# Tuning a minibinder against a small secreted protein from Sordariomycetes

The starting design is a helical minibinder of 88 residues: GLEQMFNDYIDEIKSYFLNQGFDPEDIDEHLEIAEEKGEKVLEDLEESGKTEDPEAKDQALRKLLSIISEAIRGIEIAGSRSEIAEKQ

Its target is a small secreted protein from Sordariomycetes, or possibly one domain of it: MRLSIVNFLGLLGVSSHVAAYTPLNITALSTRNGYSVIECWQIDSIPVEARAALNYAFGGDLTRAEWSIIQPRTTVGEAWAPAVQLTVIVNGLIRITSPAPKNASQAMPLPGSEDAAQPPETTLAYIQPGTVSSSLVIAADMKNMSVHAGHFTEFPGDEPTVLVQIPWAGNAAPEHTVLGEGPCHRGSWTF

Folding the sequences together gives this model.
């Protein structure tokens, strides 16, 4: 009997248009026209209220967690997502710009490639622990999609940066709506 | 130099949070604290007489970077609390 799913979705559809809940917005590294970009993703997750918590379930199966420790004052430079993954910062600071800047301003136009020679505007994101909106980033700008440029990663702080990185099975990103370019706006978080 | 790097970060942080729609009063409050702390770090280095000593410069750099990280975090936290208060 699957009537509960249909009834539940119908009820939630009406409720989702009445600002009855706070959306979960997560900053993401994505790909646009072969370039890594920063976007704000509104995750398709309706929270479940449980006593003193709003619980947002999002995404499908996870594979494993990786605990990453990066030395202070490290510049990685240009990088790509190795898989579509959730990144949680536990300590430190990440400074990300995307797409990564290119020193060569030369574009070699090919038949049908003029749009590929024009990168999107570069945007900046700070990722750091201890806030509701800056502690997460979804990295989905894999190299096979971001062929023209990745993102540029720096860990400028004086403390080690500590991350938990958790790939989704099949590189399947959570369902989402793109709200815009650049990191999510922090001032829109509500209960 | 150290002072220029620090001032460049202050300017970048201000622009970043203004573009994200944070309250200018919150931004200015935290950046004023960061500038006062950063000025103290640079004054202490100058008063030590070791402005060209690599170890003393590195220690000052570490303090300045900590001040920068604290400012970014402070502004983020203030913005989150302001949003909650508006909804109450």
């Amino acid at each position: 009997m699957r009537l509960s799913i249909v009834n539940f979705l119908g009820l939630l559809g009406v409720s989702s248009h009445v600002a009855a809940y706070t959306p979960l917005n997560i900053t993401a590294l994505s790909t646009r026209n072969g370039y890594s970009v920063i976007e704000c993703w509104q995750i398709d997750s309706i929270p479940v209220e449980a006593r003193a918590a709003l619980n947002y379930a999002f995404g499908g199966d996870l594979t494993r967690a990786e605990w990453s420790i990066i030395q202070p004052r490290t510049t990685v430079g240009e990088a790509w997502a190795p898989a579509v993954q959730l990144t949680v910062i536990v300590n430190g600071l990440i400074r990300i710009t995307s797409p990564a800047p290119k020193n060569a301003s030369q574009a070699m136009p090919l038949p049908g490639s003029e749009d590929a020679a024009q990168p999107p505007e570069t945007t900046l994101a700070y990722i750091q622990p201890g806030t509701v909106s800056s502690s997460l980033v979804i990295a989905a700008d894999m190299k096979n999609m971001s062929v023209h440029a990745g993102h540029f990663t720096e860990f400028p702080g004086d403390e080690p940066t500590v991350l938990v990185q958790i790939p989704w099975a099949g590189n399947a990103a959570p369902e989402h709506t793109v709200l815009g370019e650049g990191p999510c706006h922090r001032g829109s978080w509500t209960f | 130099g150290l002072e220029q790097m620090f001032n460049d970060y202050i300017d970048e942080i201000k622009s970043y949070f203004l573009n994200q729609g944070f309250d200018p009063e919150d931004i200015d409050e935290h950046l004023e604290i960061a500038e006062e702390k950063g000025e103290k770090v640079l004054e202490d280095l100058e008063e030590s007489g070791k402005t060209e000593d690599p170890e003393a410069k590195d220690q000052a750099l570490r303090k300045l970077l900590s001040i920068i990280s604290e400012a970014i975090r402070g502004i983020e936290i203030a913005g989150s609390r302001s949003e909650i208060a508006e909804k109450q």

All structures and outcomes here are model predictions, not experimental results.

The binder docks mainly through helices 1 and 3. On helix 1, E12 forms a salt bridge with target R95, Y16 lies along the target strand L124–Y126, and Q20 reaches target H185. On helix 3, D58, L61, R62 and L65 gather around target R73, I72 rests on target Y126 and Q128, and E76 pairs with target R186. Each mutant is built on the running best, initially this design.

## E12K and Q20D

For the mutant with E12K and Q20D, we'd expect binding to be far weaker than the starting design's. The mutant cannot be placed reliably on the target, so its contacts are unknown. Lysine at position 12 would face target R95 with a like charge, a plausible cost, but the two changes cannot be judged separately. Both are dropped.

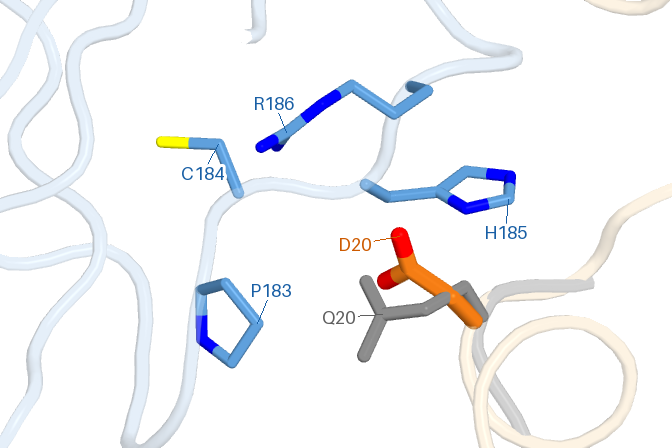
Q20D, laid onto the earlier pose near target P183, C184, H185 and R186, with the old side chain gray, the new one orange and target residues blue. Each close-up shows one of several predicted models, with close polar atoms joined by dashes; a bond that most other predictions lack is treated as absent in the text.

## Q20L and K87R

What Q20L and K87R do to predicted binding is improve it greatly. Q20 hydrogen-bonds to target H185 through its backbone, whereas L20 nestles against target P183 and H185 and makes a backbone-to-backbone hydrogen bond with target R186. At the end of helix 3, R87 reaches target T22, where K87 has no lasting contact. Either change could contribute, and both enter the running best.

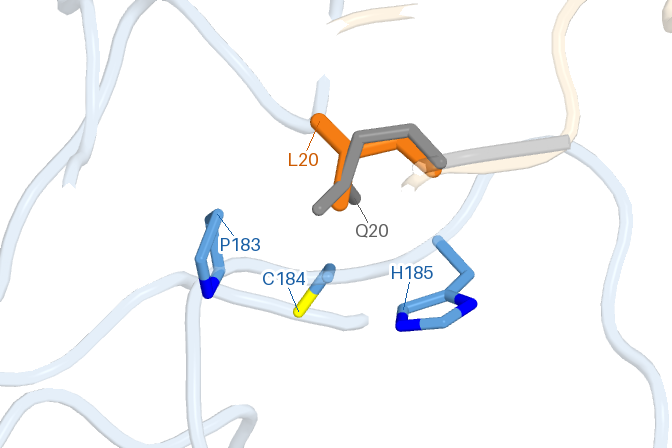
Q20L beside target P183, C184 and H185.

## L20S

The binder with L20S is predicted to bind less avidly than the running best. Serine only grazes target H185 and R186, giving up leucine's packing and the backbone hydrogen bond. This target loop seems to favor a larger, nonpolar partner, so L20 stays.

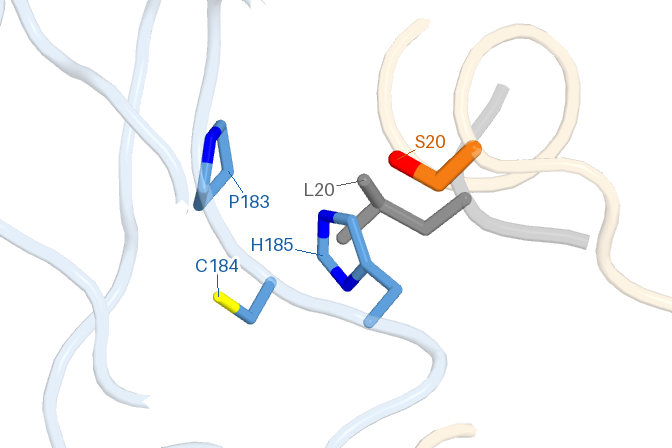
L20S beside target P183, C184 and H185.

## S80Q

Upon S80Q, the complex is predicted to form more readily. On helix 3, serine just brushes target T131. Glutamine lies against target T131, W189 and F191 and hydrogen-bonds to the backbone of target V132. Its extra length probably lets it span two target loop segments. Q80 is carried forward.

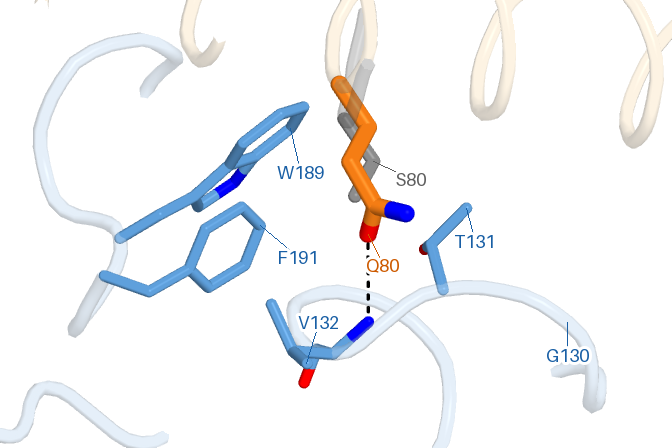
S80Q among target G130, T131, V132, W189 and F191.

## L65N

For the L65N mutant, we'd expect weaker binding than the running best's. Asparagine trades leucine's packing against target R73 for a hydrogen bond to the backbone of target P156, and binder L61 also loses its hold on that arginine. The hydrocarbon stretch of an arginine can suit a nonpolar neighbor, and the new bond apparently does not repay the loss. L65 remains.

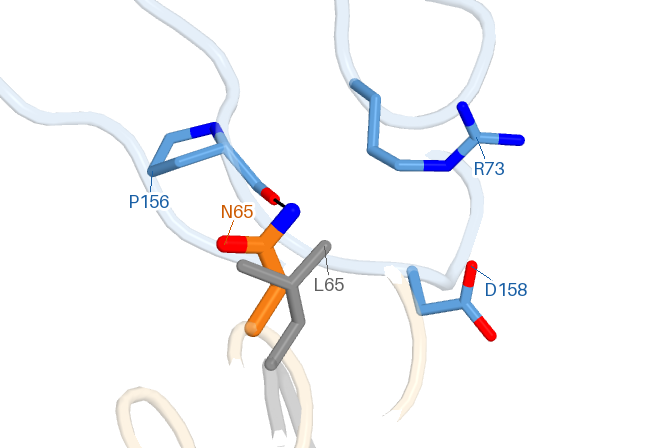
L65N near target R73, P156 and D158.

## R87K

What R87K does to modelled binding is essentially nothing. Lysine loses arginine's contacts with target T22 but hydrogen-bonds to the backbone of target W189 and F191. Since this reverses K87R at no clear cost, the earlier paired gain probably owes more to Q20L. The running best keeps R87.

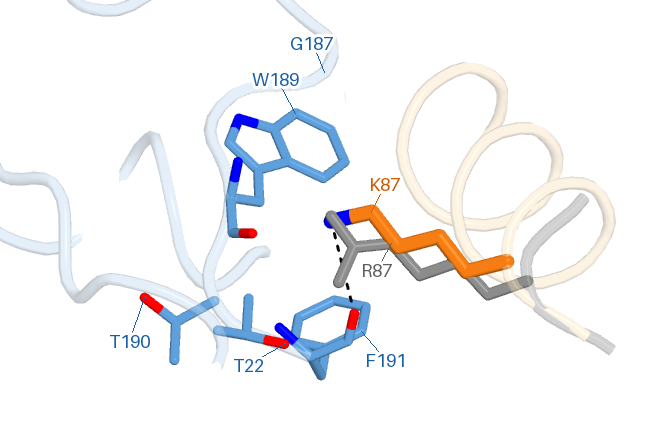
R87K near target T22, G187, W189 and F191.

## E86V

The binder with E86V is expected to hold the target less avidly than the running best. Near the end of helix 3, E86 forms a salt bridge with target R186, while the short, uncharged valine finds no stable partner. Binder E83 and R87 also lose contacts with the same target loop. The charge pair appears useful, and E86 stays.

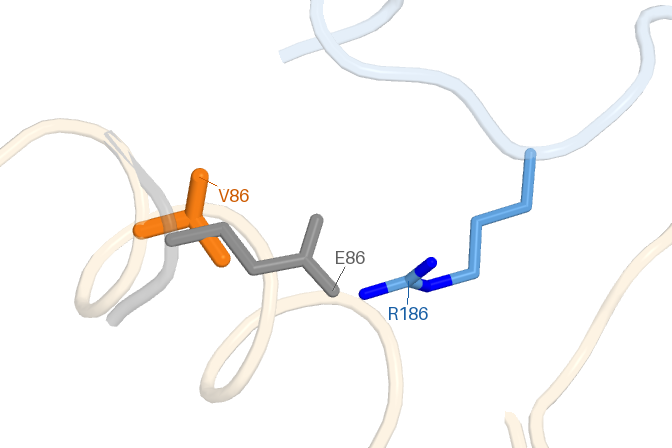
E86V beside target R186.

## E86D

Upon E86D, the modelled complex forms about as readily as before. Aspartate is shorter than glutamate but preserves the salt bridge with target R186. Set beside the valine result, this suggests that charge matters more than length here. The running best is unchanged.

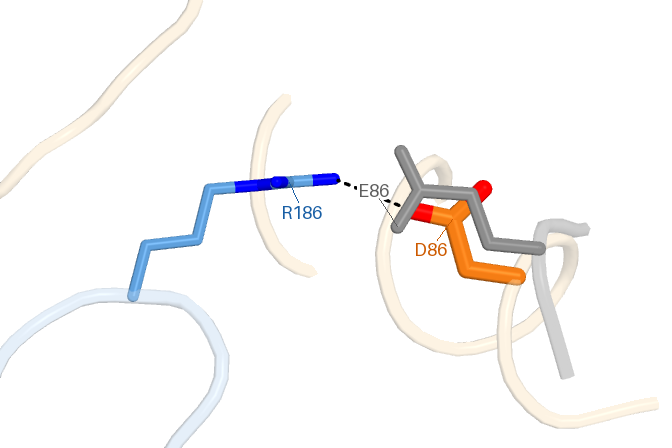
E86D beside target R186.

## Y16D and L65H

With Y16D and L65H, we'd expect binding to be far weaker than the running best's. D16 gains a salt bridge with target R95 and still touches target L124 and Y126, but loses tyrosine's contacts with target A125, P183 and the Y126 backbone. Binder E12 and L20 also lose hydrogen bonds. H65 stays against target R73 and adds contacts with target D158 and P156.

Removing the aromatic ring from the strand is a likely cause, although neither change is tested alone. Neither is kept.

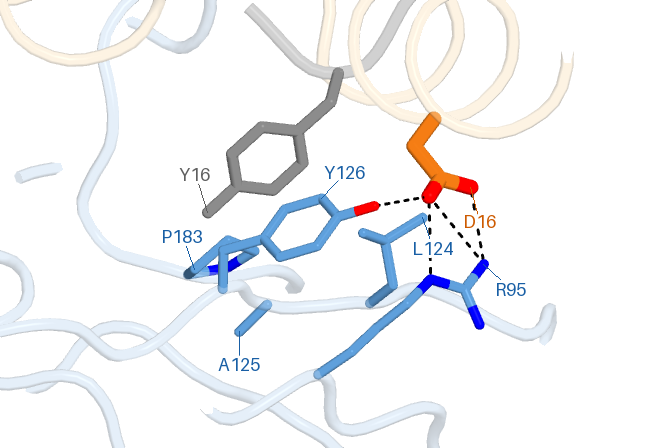
Y16D among target R95, L124, A125, Y126 and P183.

## L20Q and Q80E

The predicted effect of L20Q with Q80E is to reduce binding. Q20 hydrogen-bonds to the backbone of target C184 but lacks leucine's packing against target P183 and H185. E80 retains target T131 and V132 while letting go of target W189 and F191. Both positions lose packing, so either could be responsible. L20 and Q80 remain.

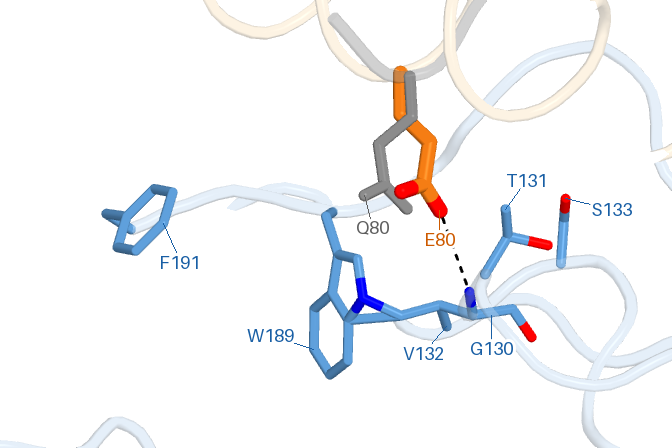
Q80E among target T131, V132, W189 and F191.

## E76N

The binder with E76N is predicted to bind more avidly than the running best. In that design, E76 on helix 3 contacts target S133 and S134 and no longer pairs with target R186. Asparagine sits against target T131 instead, and binder S69 gains a hydrogen bond to target Q128, although binder Y16 slips off target P183.

A shorter, neutral side chain may be easier to bury beside this loop than an unpaired charge. N76 joins the running best.

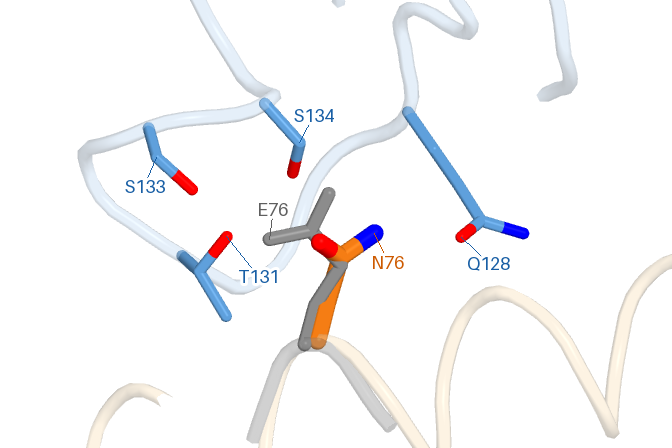
E76N near target Q128, T131, S133 and S134.

## R73K

Upon R73K in the binder's helix 3, the complex is expected to form about as readily. Lysine keeps the contacts with target Q128 and loses the hydrogen bond to the backbone of target P129, which therefore seems dispensable. The binder retains R73.

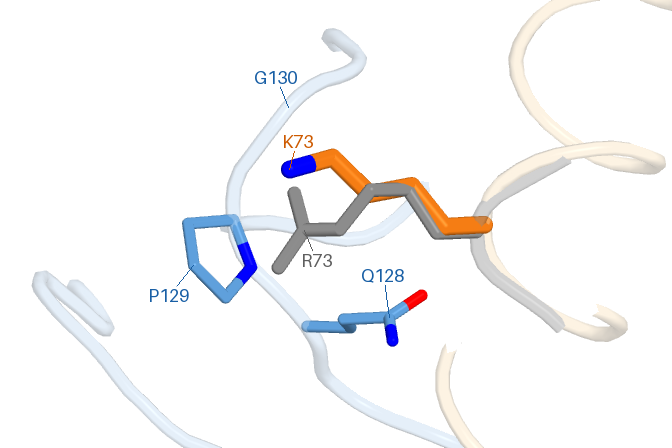
Binder R73K beside target Q128, P129 and G130.

## Y16P and R87K

For the mutant with Y16P and R87K, we'd expect far weaker binding than the running best's. Neither new residue keeps a stable contact, and binder E12 and I13 lose their grip on the target's L124–Y126 strand. Proline removes the aromatic ring and probably distorts helix 1. Because R87K alone is neutral in an earlier background, Y16P is the likelier cause. Both changes are discarded.

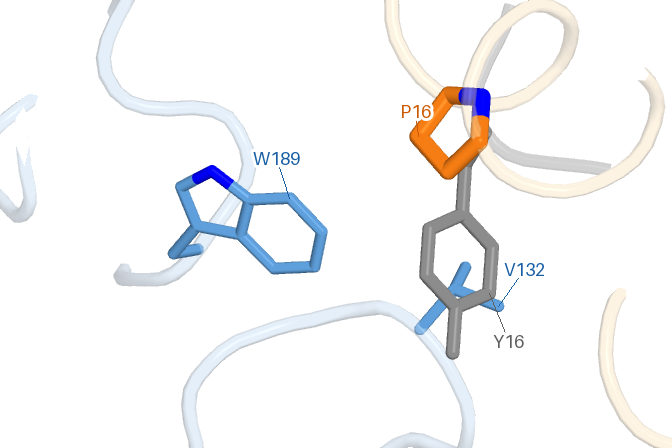
Y16P, with the old binder laid onto the new pose and target V132 and W189 drawn.

## E83D

E83D does essentially nothing to computed binding. On helix 3, aspartate preserves the salt bridge with target R186 and the contact with target F191, and adds target G187 and W189. Meanwhile, binder S82 loses its hydrogen bond to target R186, so gains and losses may cancel. E83 stays.

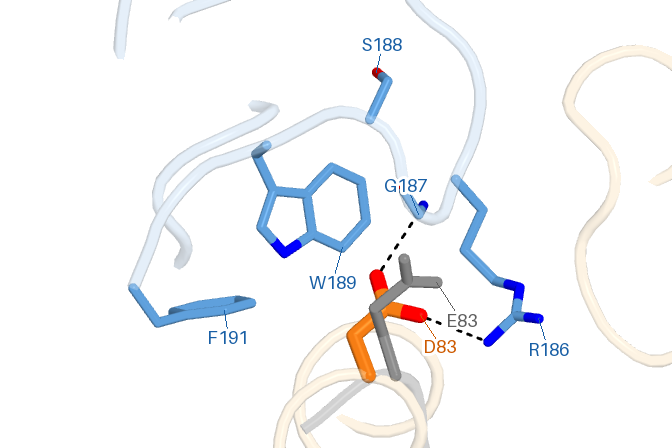
E83D among target R186, G187, W189 and F191.

## G79N

The binder with G79N is predicted to bind about as avidly as the running best. This helix 3 glycine only skims target R186 and W189, whereas asparagine leans on that arginine and hydrogen-bonds to it. Binder E83 loses its salt bridge there, so one partner may simply replace another. G79 is retained.

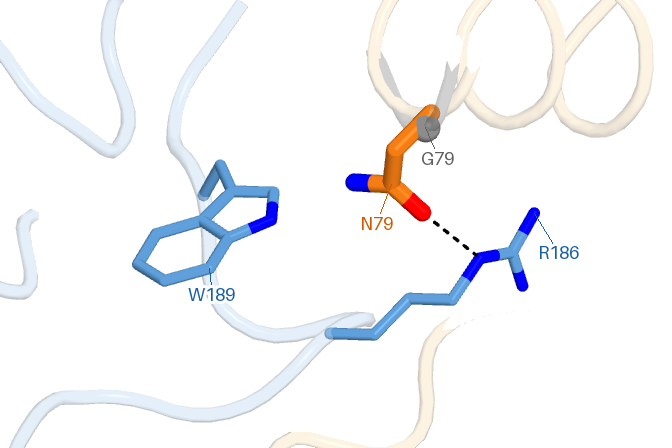
G79N beside target R186 and W189.

## L61P

Upon L61P, the predicted complex forms about as readily. L61 now makes only glancing contact with target R73, and proline makes no lasting one. Binder D58 loses its salt bridge with that arginine, and proline usually strains a helix, so the contacts do not fully explain the tolerance. L61 stays.

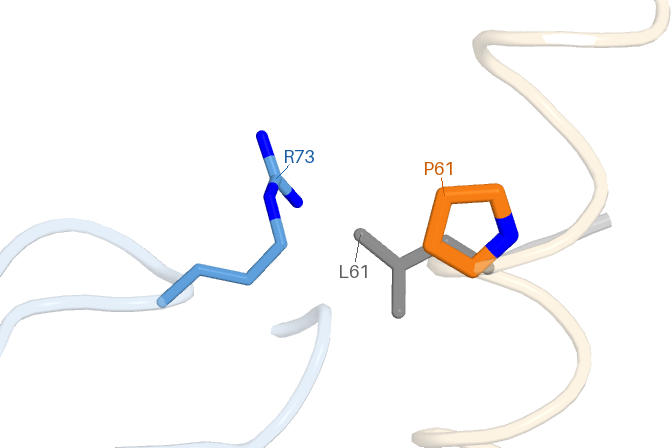
L61P near target R73.

## The final design

The overall best carries Q20L, E76N, S80Q and K87R. It is predicted to bind far better than the start, with a confidently modelled interface.

Its sequence is: GLEQMFNDYIDEIKSYFLNLGFDPEDIDEHLEIAEEKGEKVLEDLEESGKTEDPEAKDQALRKLLSIISEAIRGINIAGQRSEIAERQ

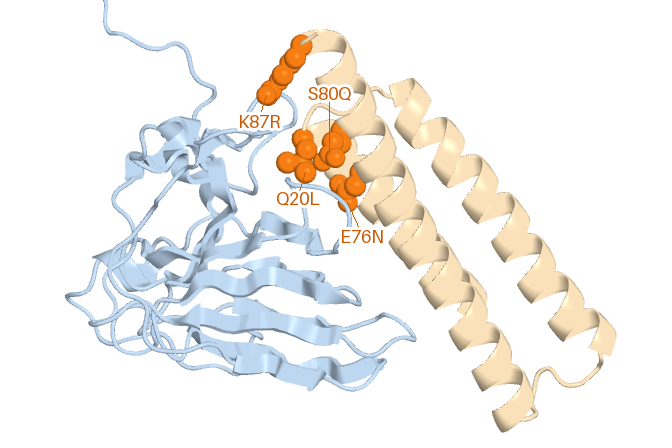
The final complex, with the target pale blue, the binder pale orange and the side chains that differ from the start as orange spheres.

## What this target wants from a binder

On helix 1, the predictions favor aromatic Y16 along the target's L124–Y126 strand and acidic E12 opposite target R95, although both are tested only in paired changes. Position 20 favors a nonpolar side chain such as leucine against target P183 and H185.

On helix 3, they favor leucine at 65 against target R73, neutral asparagine at 76 beside target T131, glutamine at 80 reaching target T131 and V132, and either acid at 86 for target R186. Binder positions 61, 73, 79, 83 and 87 tolerate the single changes tried.

The predictions argue against proline or aspartate at 16, a positive charge facing target R95, and removing the charge at 86. They also caution against giving up nonpolar packing for polar contacts, since several mutants gain a hydrogen bond or salt bridge and are still expected to bind more weakly.